Biochemist: The target is a P-II family nitrogen regulator from Nitrospirota: MKIVEAILKSSKVDAVKSALVKVGVRGLTVVDVNGFGNKKAEREIYRGAEFTPEFVPMVNMRVIVGDDEAQRAIDTIVGTSQTGKAGDGIIFVGGISELVRISTGETGEKAL

The starting minibinder is: GGPRRLRYFIEFVPEPDEELARLVRRAAIRHLERRGYEVDLKRYRIIFQKILPGFYILWIILVARPRN

Structure prediction before any mutation:
Amino acid sequence: MKIVEAILKSSKVDAVKSALVKVGVRGLTVVDVNGFGNKKAEREIYRGAEFTPEFVPMVNMRVIVGDDEAQRAIDTIVGTSQTGKAGDGIIFVGGISELVRISTGETGEKAL
Amino acid sequence: GGPRRLRYFIEFVPEPDEELARLVRRAAIRHLERRGYEVDLKRYRIIFQKILPGFYILWIILVARPRN
């Protein structure tokens, strides 16, 4: 099992949620964040320049999927949210060693 | 309203860097103050999340409430 996390622009969240539901993703969580992530910003910090980042409102979306479904989730998020401009966001994927549904006690893929 | 947790991140940090974290925290506090928040200076979290070798996300979690 894998967790797929996407940090993307707030304006794309509704479209991405809808697209993920259509490909069978049943549950996701979203958290509002403020992002600052480009090479220019990192260089200015490390060069000792005055640090005045321009924080952008973004959302961290998280979905848990089976191993065979992770690539489809990635492709869905990219296809829905990509503009080709800087600031589109990032996706990162982690392994899930255990999953437990609290209401039923089900574990593993049954808990999905 | 009541207090909220507000999350800030810097992507692609090559390794944990406490000086960077302090600079980002100060910038995030200023950003919230300009947006009308009163920031709790004692309640915060600094997290370096490892994504890949040599690639971290720095998270700063602040506690703040809207002014009036």
């Amino acid at each position: 099992m894998k967790i797929v996390e996407a940090i993307l622009k707030s304006s794309k969240v509704d479209a991405v949620k809808s697209a993920l539901v259509k490909v069978g993703v049943r549950g996701l969580t979203v958290v509002d964040v403020n992002g600052f992530g480009n090479k220019k910003a990192e260089r200015e910090i490390y060069r000792g320049a005055e640090f005045t980042p321009e924080f952008v409102p973004m959302v961290n979306m998280r979905v848990i999927v089976g191993d065979d479904e992770a690539q489809r989730a990635i492709d869905t998020i990219v296809g829905t949210s990509q503009t080709g401009k800087a600031g589109d966001g990032i996706i990162f994927v982690g392994g899930i060693s255990e999953l437990v549904r609290i209401s039923t006690g089900e574990t593993g893929e049954k808990a999905l | 309203g009541g207090p909220r947790r507000l999350r800030y991140f810097i992507e692609f940090v090559p390794e944990p860097d406490e000086e960077l974290a302090r600079l980002v925290r100060r910038a995030a506090i200023r950003h919230l103050e300009r947006r009308g928040y009163e920031v709790d200076l004692k309640r915060y979290r600094i997290i370096f999340q490892k994504i890949l070798p040599g690639f971290y996300i720095l998270w700063i979690i602040l506690v703040a409430r809207p002014r009036n």

Structural biologist: Every structure and outcome here comes from prediction, with no measurement behind it.

Biochemist: What happens with F9→N + I51→F in the binder's strands?

Structural biologist: F9 lies against target I7, V33, N34, G35 and M58, while I51 touches target F92. The variant is disfavored by the calculation. Position 51 still reaches F92, and N9 keeps the backbone hydrogen bonds to target N34 and F36 but loses the packing. Uncovering that largely hydrophobic patch is the likely cost.

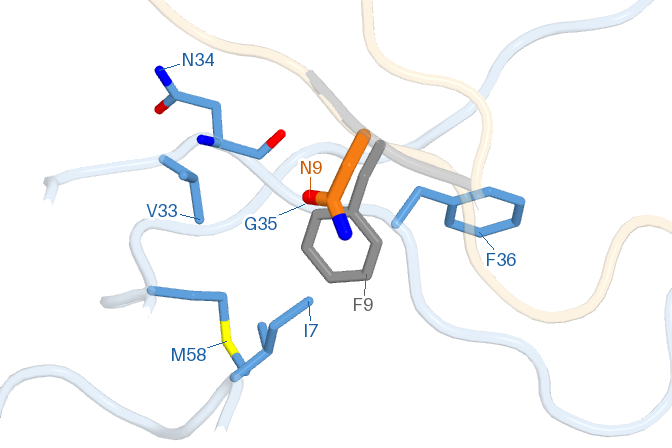
F9→N beside target I7, V33 and M58, with the old side chain gray, the new one orange and target residues blue. These views use one predicted model apiece and draw its polar contacts as dashes; the text follows the consensus of the predictions, so the two can differ.

Biochemist: And Y8→W + I10→V + I57→K?

Structural biologist: In the first strand, Y8 contacts target N34 and F55, and I10 target F36; in the fourth, I57 meets target F92. Predicted affinity falls. The binder shifts, with W8 taking over R7's backbone pairing to target N34. K57 forms a salt bridge with target E5 but sits near target R62, so repulsion and lost hydrophobic contact may contribute.

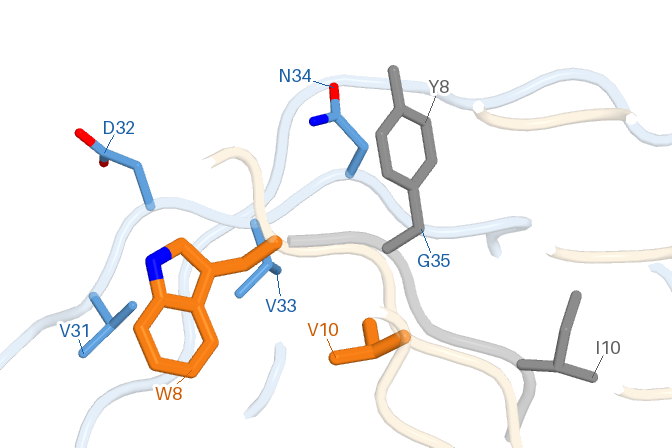
Y8→W + I10→V along target V31 to G35, with the old binder superimposed on the new pose.

Biochemist: What about A27→E + A28→M in the helix?

Structural biologist: A27 nestles against target F51, P53 and F55, and A28 against that same F55. This is a predicted loss. M28 retains its contact, but E27 no longer reaches target F55, and binder V24 leaves target F51. Added charge or bulk may seat the helix less well.

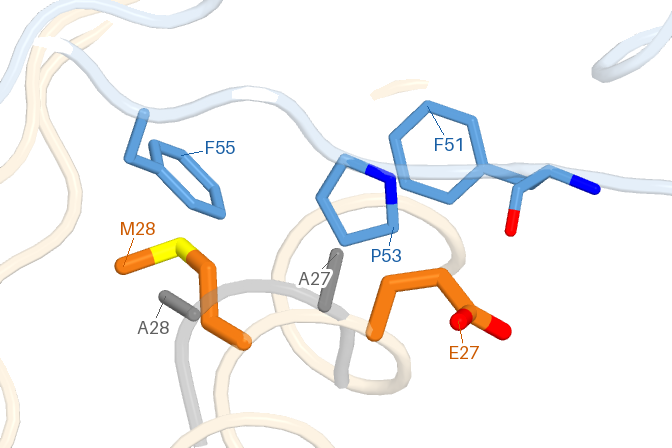
A27→E + A28→M near target F51, P53 and F55.

Biochemist: How does Y8→K + F9→Q fare?

Structural biologist: Y8 covers target N34 and F55, and F9 the patch around target I7 and V33. Predicted binding is sharply reduced, and no reliable placement emerges. Exchanging both rings for flexible polar chains probably strips the pairing strand of its hydrophobic support.

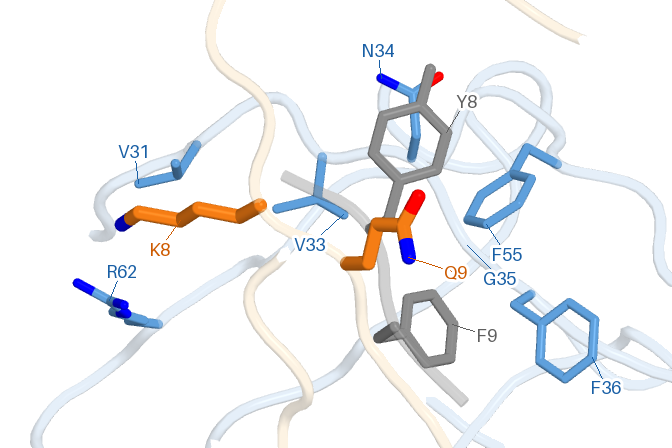
Y8→K + F9→Q with target V33, N34, F36 and F55.

Biochemist: What does E11→M do?

Structural biologist: E11, in the first strand, touches target G37 and I90. Predicted affinity rises, making this the running best. M11 keeps both contacts and adds a backbone hydrogen bond to target F36, while binder F12 reaches target G37. Methionine probably suits these nonpolar surroundings better than a carboxylate, which is costly to take out of water.

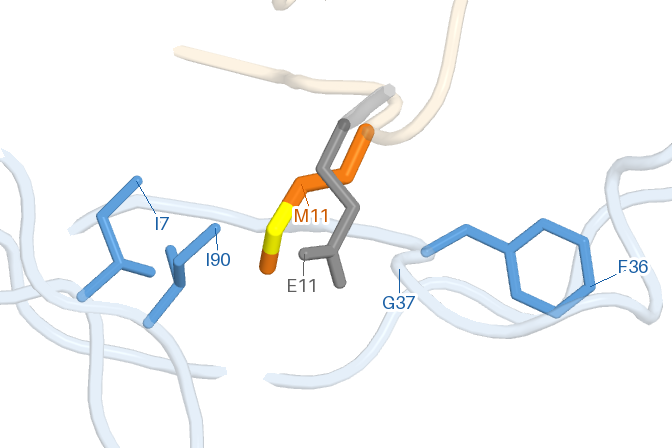
E11→M among target I7, F36, G37 and I90.

Biochemist: And L23→A in the helix?

Structural biologist: L23 rests on target F51. Predicted binding is essentially unchanged, so leucine stays. Alanine still touches the ring, and binder R30 gains a hydrogen bond to that residue's backbone. A large side chain seems unnecessary here.

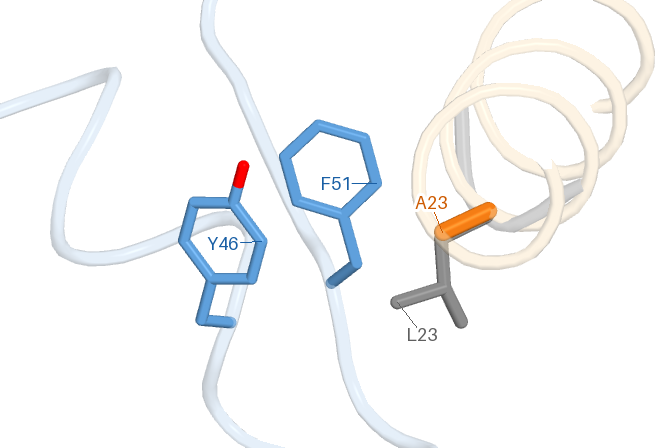
L23→A beside target Y46 and F51.

Biochemist: What comes of Y8→I + L23→E?

Structural biologist: Y8 contacts target N34 and F55, and L23 target F51. The calculation favors this pair, which becomes the running best. E23 still touches F51, and the strand changes register: I8 replaces R7 against target V33 and N34, F9 moves onto target F55, and I10 meets target I7 and V33. Strand-friendly isoleucine plausibly suits this arrangement, although neither substitution is isolated, and the W8 variant shifts similarly without benefit.

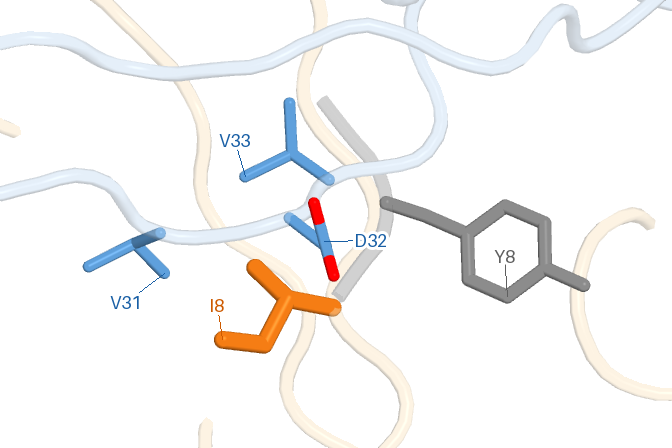
Y8→I near target V31, D32 and V33, with the old binder superimposed on the new pose.

Biochemist: Does D17→N matter?

Structural biologist: D17 sits in a loop without lasting target contact. The calculation is about neutral, and aspartate remains. N17 makes no steady contact either, so this charge appears unimportant to the interface.

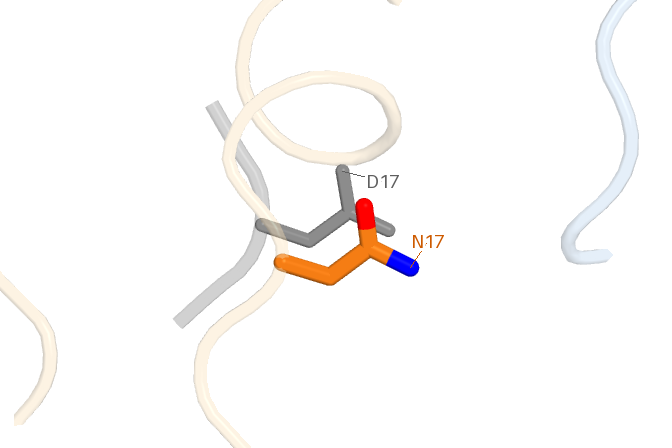
D17→N, with no target residue close enough to draw.

Biochemist: What about I8→Y + L20→Y + R30→H?

Structural biologist: I8 lies on target V33 and pairs with target N34; in the helix, L20 touches target F51 and R30 only grazes it. Predicted affinity drops. Y20 adds contact with target I45, and H30 has no steady partner. The strand returns to its earlier register, pulling I10 off target I7 and V33, which suggests that position 8 helps set the alignment.

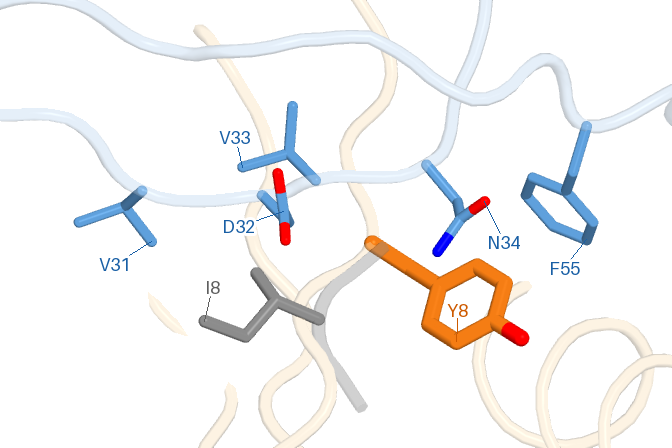
I8→Y with target V33, N34 and F55.

Biochemist: And A27→Y alone?

Structural biologist: In the running best, A27 touches target P53. There is no clear predicted change, so alanine is kept. Y27 also reaches target I45 and F51 and hydrogen-bonds to the backbone of target A49, but binder E23 and V24 lose F51. The ring seems to trade one set of contacts for another.

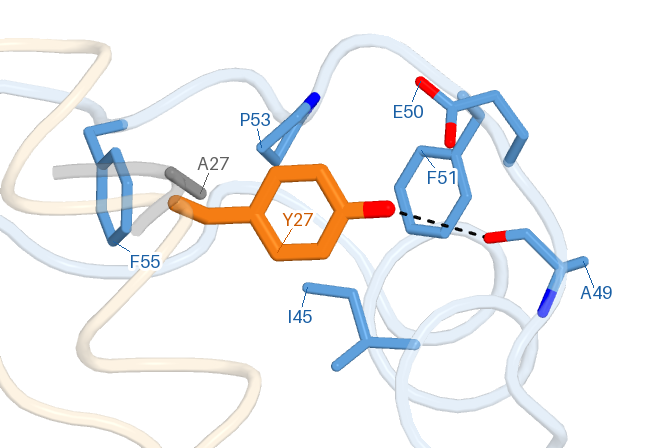
A27→Y near target I45, A49, F51 and P53.

Biochemist: How does F12→W + V24→I + A28→M turn out?

Structural biologist: F12, on the first strand, spans target I7 and I90, while helical V24 and A28 touch target F51 and F55 respectively. The variant is disfavored by the calculation. M28 keeps its partner, but W12 loses I7, and both I24 and binder E23 come off F51. All three replacements are larger, so a poorer fit is plausible.

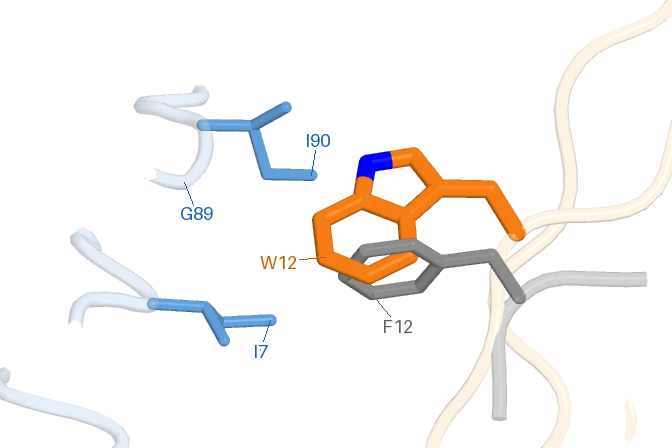
F12→W beside target I7, G89 and I90.

Biochemist: What about F55→Y + I57→A in the binder's fourth strand?

Structural biologist: Binder F55 rests on target I90, and I57 on target F92. Predicted binding stays level, and neither substitution is carried forward. Y55 keeps I90. A57 loses its contact, but binder F12 moves from target I7 to F92, perhaps compensating.

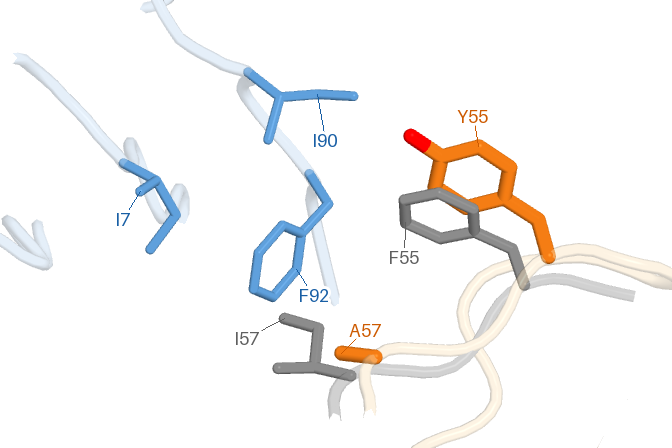
F55→Y + I57→A with target I7, I90 and F92.

Biochemist: And M11→Q + A28→K?

Structural biologist: M11 now lies against target F36 and F51, and A28 against target F55. The predicted loss is large, with no dependable bound structure. Both substitutions put polar groups where aromatic rings had nonpolar partners, and either could be responsible.

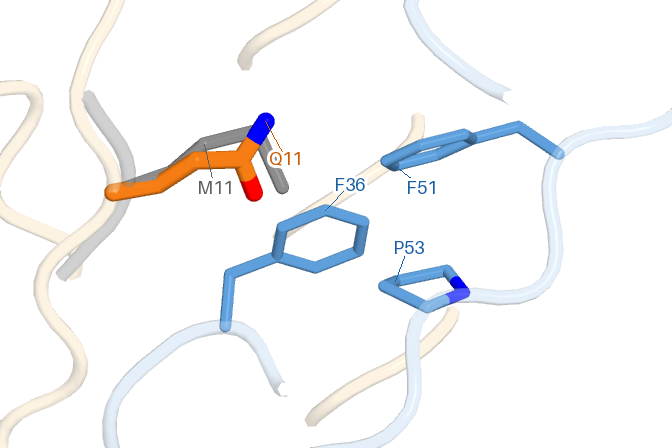
M11→Q near target F36, F51 and P53, with the variant superimposed on the earlier pose.

Biochemist: What happens with M11→P + E23→M?

Structural biologist: Both old residues touch target F51, and M11 also meets target F36. Predicted affinity falls steeply. M23 contacts target I45, P11 only brushes the target, and R7 displaces I8 from the backbone pairing. Proline lacks an amide hydrogen and fits strands poorly, making it the likelier cause.

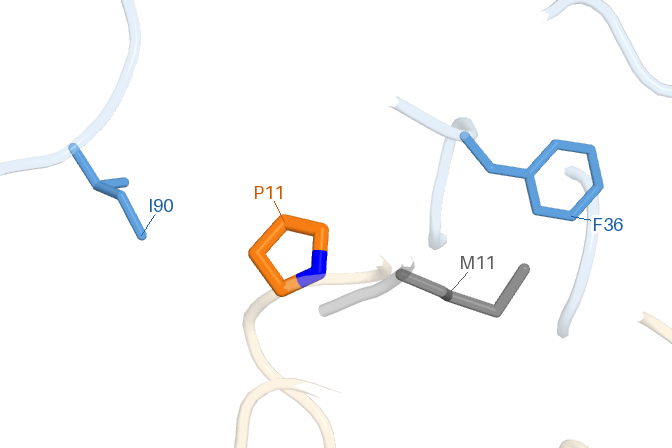
M11→P beside target F36 and I90, with the old binder superimposed on the new pose.

Biochemist: How about Q49→F + I57→Q?

Structural biologist: Q49, in the third strand, skims target E5 and F92, while I57 sits against F92. The calculation strongly disfavors this variant. F49 finds no steady partner, Q57 makes only glancing contacts, and binder W59 leaves target N60. Since the A57 variant is tolerated, introducing a polar group here may cost more than removing bulk, though F49 could also be responsible.

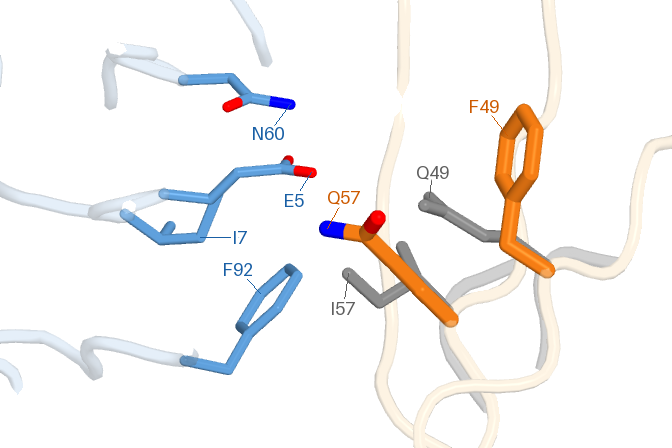
Q49→F + I57→Q near target E5, I7, N60 and F92.

Biochemist: And L6→R + I10→V + G54→N?

Structural biologist: L6 in the first strand and G54 in a loop have no lasting target contact. I10 touches target I7, V33 and G35, and pairs with the backbone of N34 and F36. Predicted binding is improved, and all three substitutions enter the running best. V10 keeps V33 and the pairing but gives up I7 and G35, while R6 and N54 gain no steady partners. The contacts do not explain the gain.

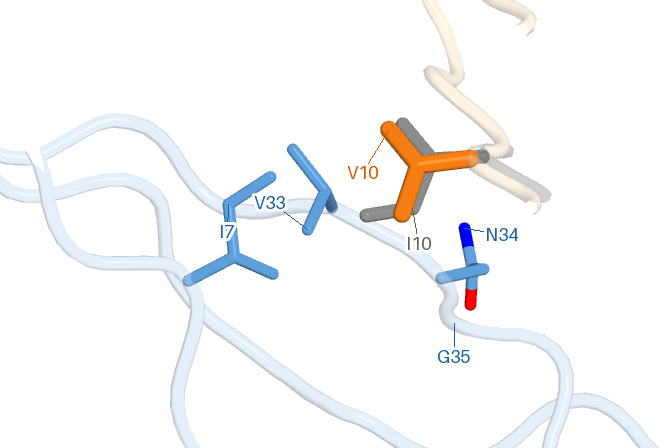
I10→V with target I7, V33, N34 and G35.

Biochemist: What does I8→L + A28→K + I57→L give?

Structural biologist: I8 sits on target V33 and pairs with N34, A28 touches target F55, and I57 target F92. Predicted binding is greatly reduced, and the binder cannot be placed with confidence. Both variants containing K28 behave this way, which casts suspicion on a charge beside target F55, although the leucines may contribute.

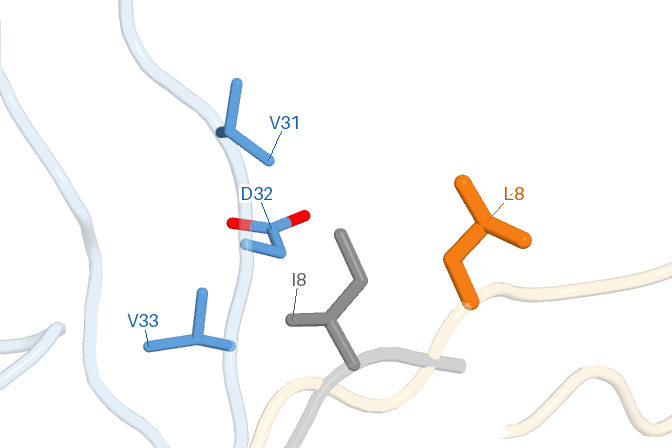
I8→L near target V31, D32 and V33, with the variant superimposed on the earlier pose.

Biochemist: Which design is best overall?

Structural biologist: It carries L6→R + Y8→I + I10→V + E11→M + L23→E + G54→N, a large predicted gain over the start, with a confidently modelled interface: GGPRRRRIFVMFVPEPDEELAREVRRAAIRHLERRGYEVDLKRYRIIFQKILPNFYILWIILVARPRN

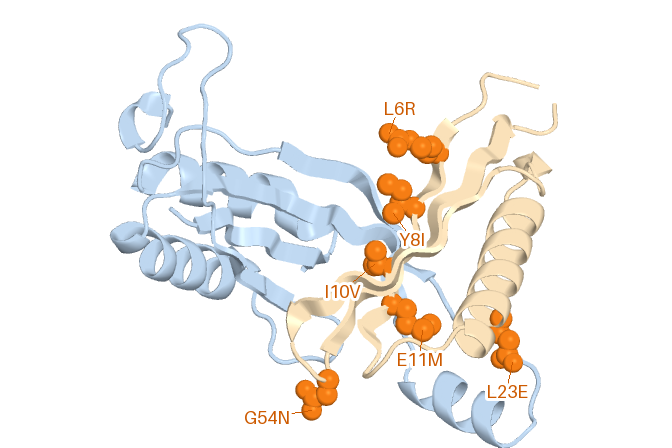
The final complex, with the target pale blue, the binder pale orange and side chains differing from the start as orange spheres.

Biochemist: So what does this target want from a binder?

Structural biologist: The predictions favor a strand paired with target N34 and F36 and lined with hydrophobic side chains. Branched I8 and V10 cover target V33, F9 meets target F55, M11 meets target F36, and F12 spans target I7 and I90. Across the sheet, binder I51 and I57 cover target F92, binder F55 meets target I90, and W59 rests on target N60.

On the helix, the favored design sets compact V24, A27 and A28 against target F51, P53 and F55, flanked by L20 on target Y46 and H31 on target F55. Position 23 accepts varied side chains, and 27 tolerates tyrosine.

The calculations argue against polar replacements at binder positions 9, 11 and 57, lysine at 28, proline in the pairing strand, and enlarging several contact residues at once. Those warnings come mostly from combined substitutions; the clearest single preference is methionine over glutamate at 11.